The starting design is a nanobody of 121 residues, modelled with all three of its binding loops against large ribosomal subunit protein eL18 from Candidatus Bathyarchaeota.

Target sequence: MKNPELVSTIRALEKASRGGAALWRALAEELKRPRRARAEVNLSRIDRHSKEGDVIAVPGKVLGSGALSHPLTIAAFSFSRTARQKIHQSDGKAITLRELLSSNVEPSRIKILK

Starting binder: QVQLQESGGGLVQAGGSLRLSCTTSGFDVLALRISWFRQAPGEEREFVGAIRWVSGKTDYADSVKGRFTISRDNAKNTFYLQMNSLKTEDTAVYYCARSLRFSRNAPYDVWGQGTQVTVSS

Numbering runs sequentially along each chain, with no antibody scheme. In the binder's CDR1 loop, D28 and A31 form backbone hydrogen bonds with target K93, V29 rests on target I95, and L30 lies against target S103 and V105. In CDR2, R52, V54 and S55 gather around target D91, while W53 leans on target K93. In CDR3, F102 meets target E52, P71 and D91.

All structures and outcomes here are computed predictions, not measurements.

## Trial 1

Binder A31 has a backbone hydrogen bond with target K93, and binder L32 grazes target G53, T73 and D91. Would A to S at position 31, with L to W at position 32, compromise the hold?

Yes, the predicted hold weakens, so the starting design remains the running best. No reliable pose emerges. Tryptophan may be too bulky here, but the two effects cannot be separated.

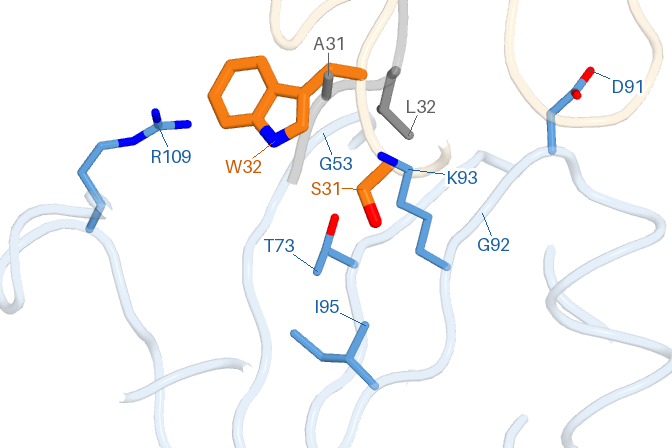
Binder S31 and W32 are overlaid on the earlier pose near target T73, D91 and K93, with old side chains gray, new ones orange and target residues blue. Only one of the repeated predictions is pictured each time, with dashes for its possible hydrogen bonds; only those that persist from model to model count as bonds in the text.

## Trial 2

Binder V29 rests on target I95. Which binds more tightly, the variant with V to S at position 29 or the running best?

Neither; they look equivalent in the prediction, and the mutation is dropped. S29 still meets target I95 and adds a backbone hydrogen bond with target K93, suggesting that valine's branched side chain is not essential.

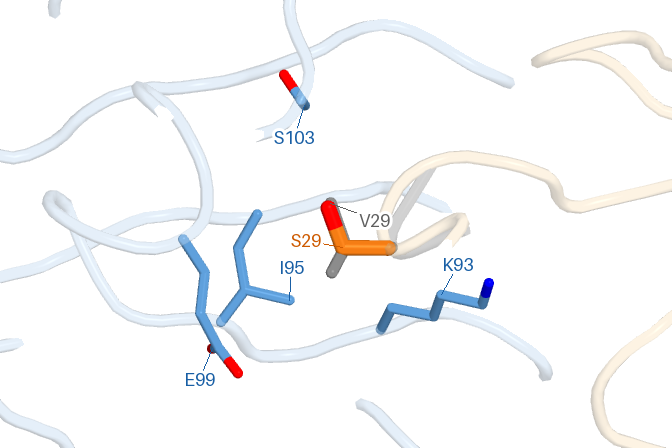
V to S at position 29 is shown with target K93, I95, E99 and S103.

## Trial 3

Binder L100 only brushes target G53 and R109. What is the verdict on L to F at position 100: tighter, looser or the same?

The same, as computed, so leucine stays. The ring settles against target G53, but glycine has no side chain and probably offers little surface to bury.

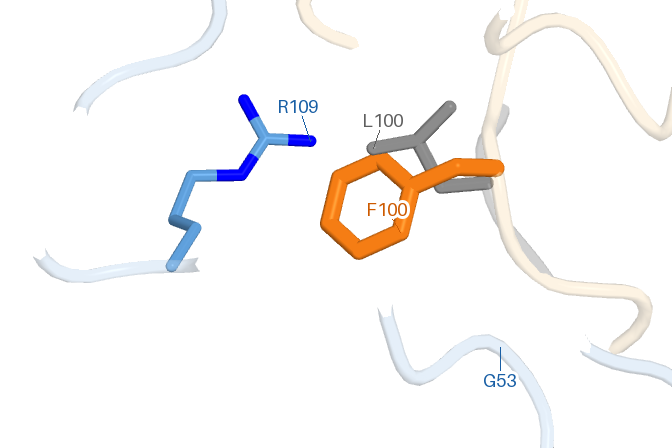
L to F at position 100 appears beside target G53 and R109.

## Trial 4

Binder L30 contacts target S103 and V105, and binder V54 contacts target H88 and D91. If we swap in L to F at position 30 and V to I at position 54, does the binder hold on any differently?

Yes, it is predicted to lose hold, and the pair is set aside. The variant cannot be placed with confidence. Both mutations add bulk, so crowding is possible, though this trial cannot say where.

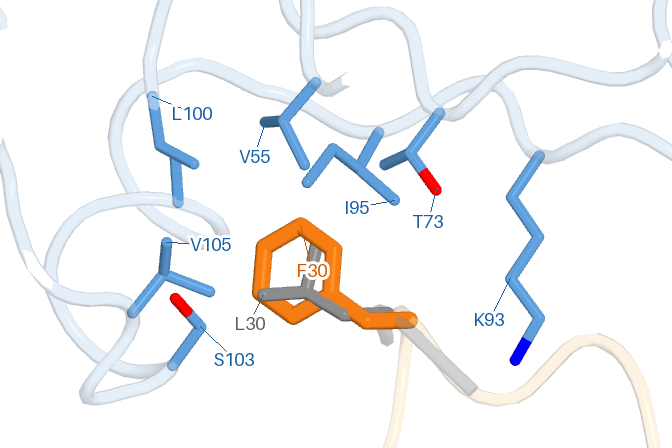
L to F at position 30 is drawn among target V55, I95, S103 and V105.

## Trial 5

Binder V29 and L30 together cover target I95, S103 and V105. Does V to Y at position 29, with L to W at position 30, impair binding?

Yes, modelled binding is impaired, and neither mutation is kept. The pose is uncertain. Two large neighboring aromatics may be more than this patch can accommodate.

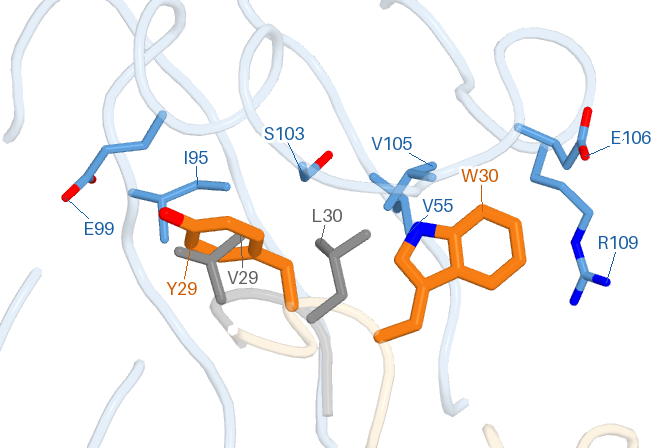
Binder Y29 and W30 are shown with target V55, I95, S103 and V105.

## Trial 6

Binder D28 has a backbone hydrogen bond with target K93, while binder V54 sits against target H88 and D91. Would D to Y at position 28, with V to K at position 54, compromise the hold?

Yes, a weaker hold is expected, and the running best stands. Lysine could in principle pair with target D91, but no dependable pose supports that. Losing valine's compact fit may matter, as may the tyrosine.

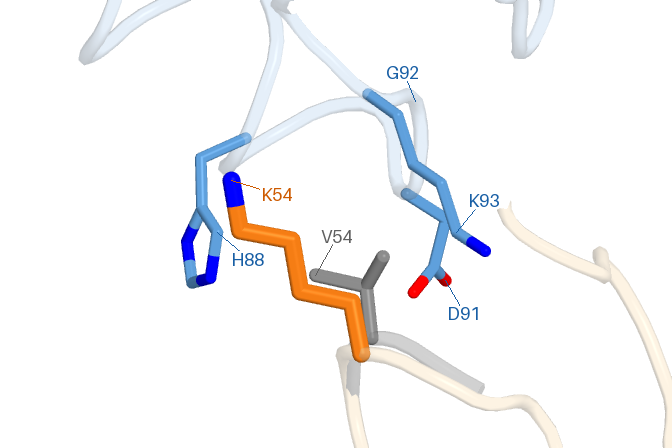
V to K at position 54 is laid onto the earlier pose near target H88, D91 and K93.

## Trial 7

Binder V29 touches target I95, A31 has its backbone bond with target K93, and R52 forms a salt bridge with target D91. Which binds more tightly, the running best or a variant with V to T at position 29, A to F at position 31 and R to S at position 52?

The running best does, by prediction, and it stays. The variant has no trustworthy placement. Serine cannot keep the salt bridge and phenylalanine may crowd CDR1, so either could contribute.

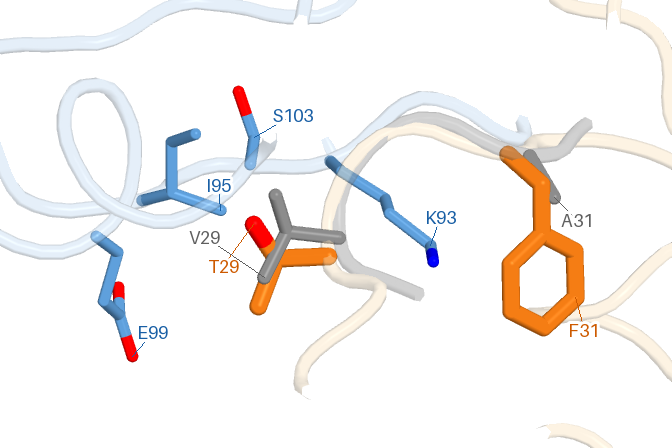
Binder T29 and F31 appear with target K93, I95, E99 and S103.

## Trial 8

Binder V54 lies on target H88 and D91, whereas binder R101 has no steady partner. Is binding tighter, looser or the same with V to L at position 54 and R to Y at position 101?

Looser, as modelled, and both are discarded. With the pose unresolved, one tentative reading is that position 54 needs valine's shape as well as its nonpolar character, although the tyrosine could be responsible.

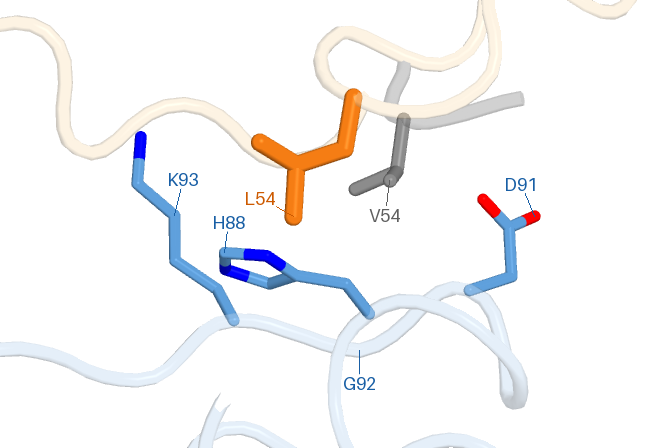
V to L at position 54 is shown with target H88, D91, G92 and K93.

## Trial 9

Binder D28 shares a backbone hydrogen bond with target K93. If we swap in D to K at position 28 alone, does the hold change?

Yes, the binder is expected to lose hold, so aspartate stays. No convincing pose is found. Reversing the charge near target K93 may be unfavorable, or aspartate may help shape the loop.

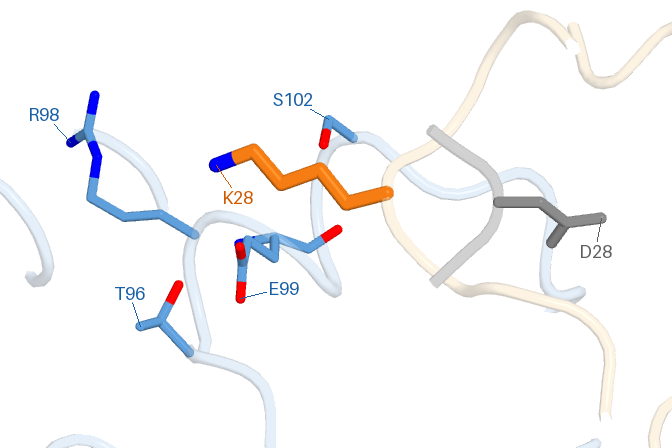
D to K at position 28 is overlaid on the earlier pose near target T96, R98, E99 and S102.

## Trial 10

The binder's own S103 makes only glancing contact with target E52. Does S to L at position 103 impair binding?

No, predicted binding is left intact, but without a gain the mutation is not adopted. Leucine also just skims target E52, so this position probably lies at the rim of the interface.

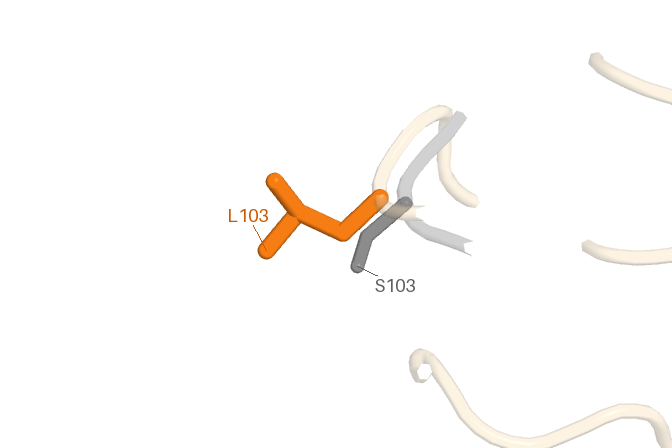
S to L at position 103 is shown with no target residue close enough to draw.

## Trial 11

Binder V29 rests on target I95, and binder V54 on target H88 and D91. Would V to D at position 29, with V to K at position 54, compromise the hold?

Yes, the computed hold suffers, and both valines remain. No pose is reliable. Burying charged groups means stripping away their water, which may be costly at either site.

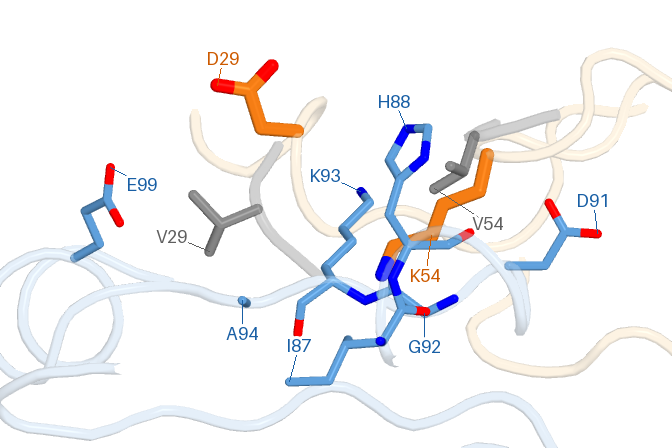
Binder D29 and K54 are laid onto the earlier pose with target H88, D91, K93 and E99.

## Trial 12

Binder F102 presses on target P71 and D91 and has a backbone hydrogen bond with target E52. Which binds more tightly, the variant with F to L at position 102 or the running best?

The variant is predicted to, and it becomes the running best. L102 keeps all those contacts. Elsewhere, binder V29 gains a backbone hydrogen bond with target T73, and binder R101 comes to rest on target E52. The smaller, more flexible leucine may let both loops seat more closely.

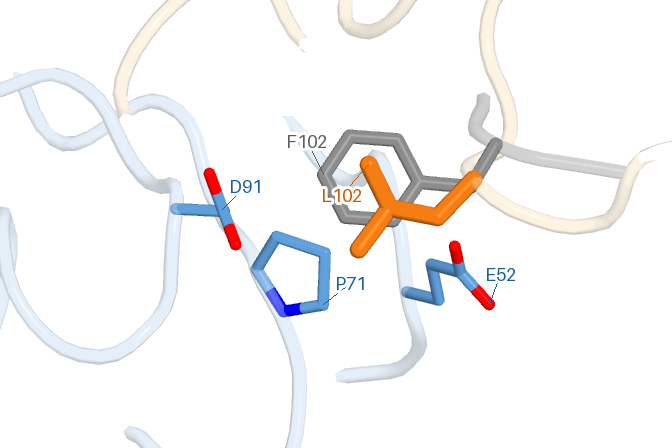
F to L at position 102 is drawn with target E52, P71 and D91.

## Trial 13

Binder V54 now touches target H88, D91 and K93. What is the verdict on V to N at position 54: tighter, looser or the same?

Much looser in the prediction, so valine stays. The variant finds no credible pose. Asparagine is similar in size but polar and differently shaped, so this lone mutation suggests that valine's compact, nonpolar fit matters.

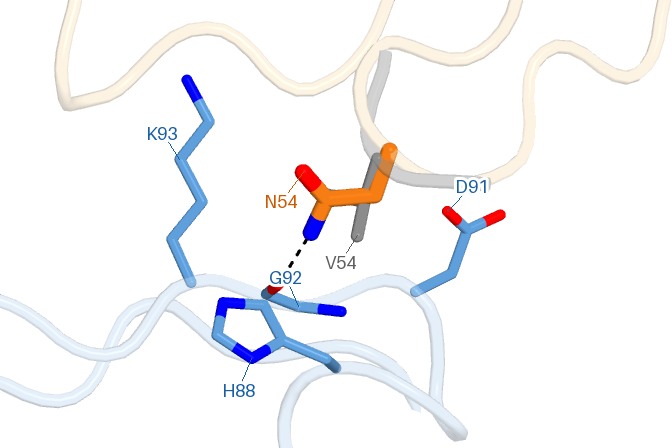
V to N at position 54 appears with target H88, D91, G92 and K93.

## Trial 14

Binder V29 has a backbone bond with target T73 and touches target I95 and S103. Binder A31 bonds with target K93, and binder L100 grazes target G53 and R109. If we swap in V to T at position 29, A to E at position 31 and L to S at position 100, does the hold change?

Yes, the modelled hold falls sharply, and none is kept. The pose is in doubt. Every variant that enlarges A31 has fared worse, making glutamate a suspect, but each carried other mutations too.

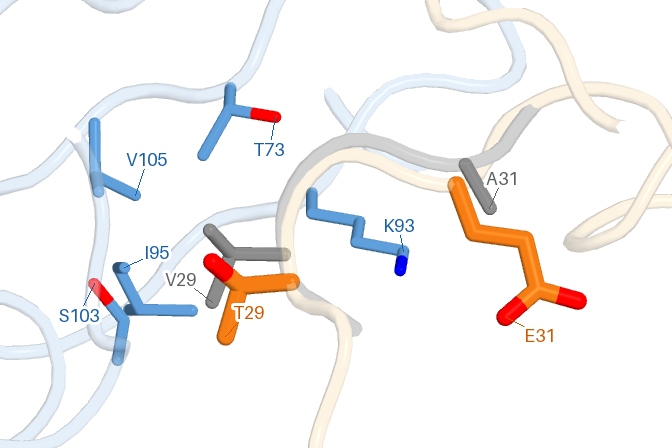
Binder T29 and E31 are shown with target T73, K93, I95 and V105.

## Trial 15

Binder L30 now lies on target V105 and R109, L100 brushes target G53 and R109, and binder N105 has no steady contact. Do L to F at position 30, L to A at position 100 and N to D at position 105 together impair binding?

No, they improve predicted binding, and all three join the running best. F30 keeps leucine's partners and adds target V55, A100 skims target E52 and G53, and D105 has no stable partner. Binder V29 trades target I95 and S103 for V55 and V105, while binder V54 trades target K93 for G92.

The ring plausibly fills the hydrophobic patch better, but it cannot take sole credit. The same mutation was part of a losing pair in trial 4, so its companions or the background evidently matter.

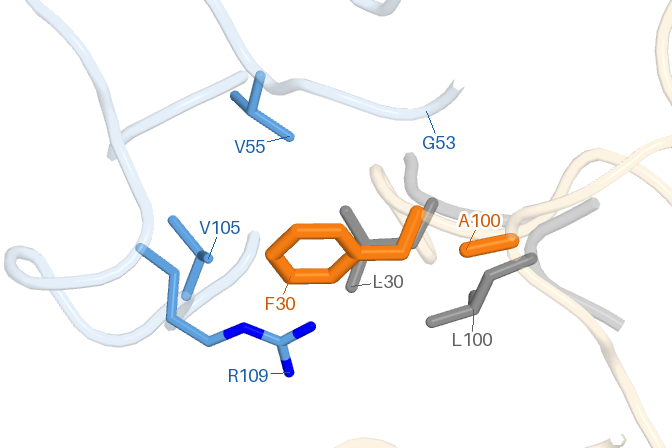
Binder F30 and A100 are drawn with target G53, V55, V105 and R109.

## Trial 16

Neither R33 nor A106 of the binder makes lasting contact with the target. Would R to L at position 33, with A to G at position 106, compromise the hold?

Unlikely; the hold is predicted to tighten, and both are carried forward. Neither new residue engages the target steadily. Binder R52 now also lies against target D91, while binder V29 loses target V55. These contacts do not explain the gain, which may come indirectly from loop shape.

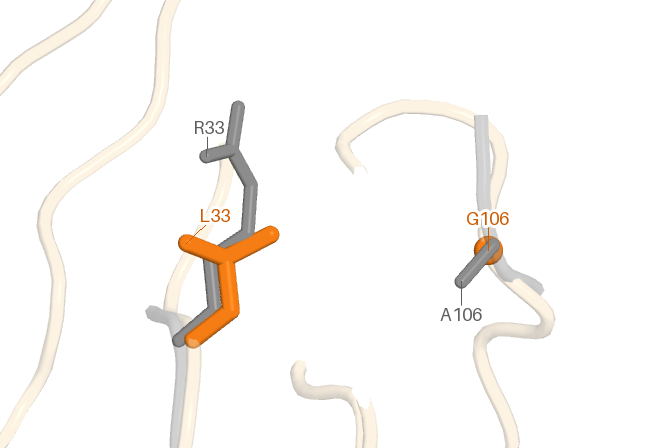
Binder L33 and G106 are shown with no target residue near enough to draw.

## Trial 17

Binder V29 bonds with target T73 and touches target V105, while binder L102 bonds with target E52 and touches target P71 and D91. Which binds more tightly, the running best or a variant with V to I at position 29 and L to V at position 102?

The running best does, as computed, and it is retained. I29 adds target V55, I95 and S103, and binder F27 reaches target E99. Both backbone bonds survive, but V102 loses target D91. That loss may outweigh the additions, or isoleucine may crowd its site.

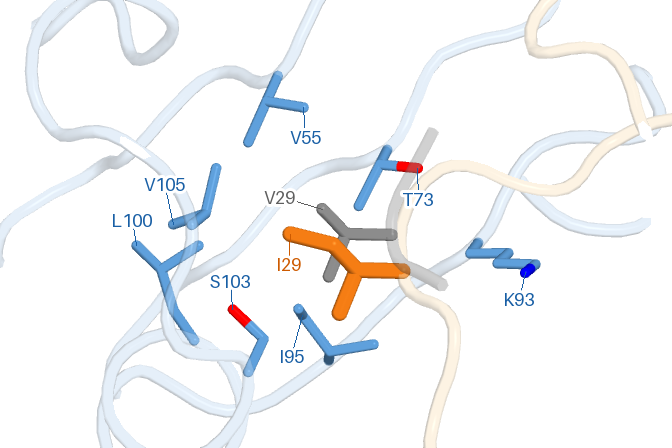
V to I at position 29 appears among target V55, T73, I95, S103 and V105.

## Which design comes out best?

The design from trial 16 does, with far better predicted binding than the start and a moderately confident interface. It carries L to F at position 30, R to L at position 33, L to A at position 100, F to L at position 102, N to D at position 105 and A to G at position 106.

Final binder: QVQLQESGGGLVQAGGSLRLSCTTSGFDVFALLISWFRQAPGEEREFVGAIRWVSGKTDYADSVKGRFTISRDNAKNTFYLQMNSLKTEDTAVYYCARSARLSRDGPYDVWGQGTQVTVSS

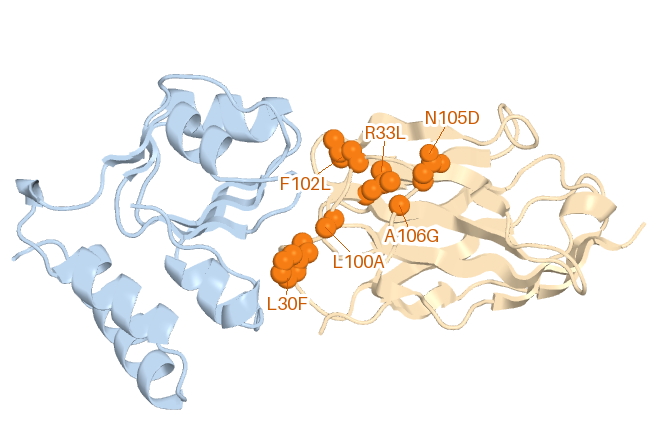
The whole final complex shows the target in pale blue and the binder in pale orange, with side chains that differ from the start as orange spheres.

## What does this target want from a binder?

The predictions favor a CDR1 anchored by backbone hydrogen bonds, from binder D28 and A31 to target K93 and from binder V29 to target T73. They support aspartate at 28 and, less certainly, small side chains at 29 and 31. In the best combination, phenylalanine at 30 covers target V55, V105 and R109.

In CDR2, they favor surrounding target D91 with the binder's R52 salt bridge, S55 hydrogen bonds and compact, nonpolar V54, while W53 rests on target K93. Every variant replacing V54 fares worse, though only asparagine is tested alone.

In CDR3, leucine at 102 is the one gain traced to a single mutation, apparently long enough to span target P71 and D91 without a ring's bulk. Larger hydrophobic residues at binder positions 100 and 103 bring no predicted benefit, whereas L33 and G106 help as a pair without steady contact.

The predictions argue against lysine at 28 and polar residues at 54. On the weaker evidence of combined mutations, they also discourage paired large aromatics at 29 and 30, added bulk at 31 and 32, and giving up the salt bridge at 52.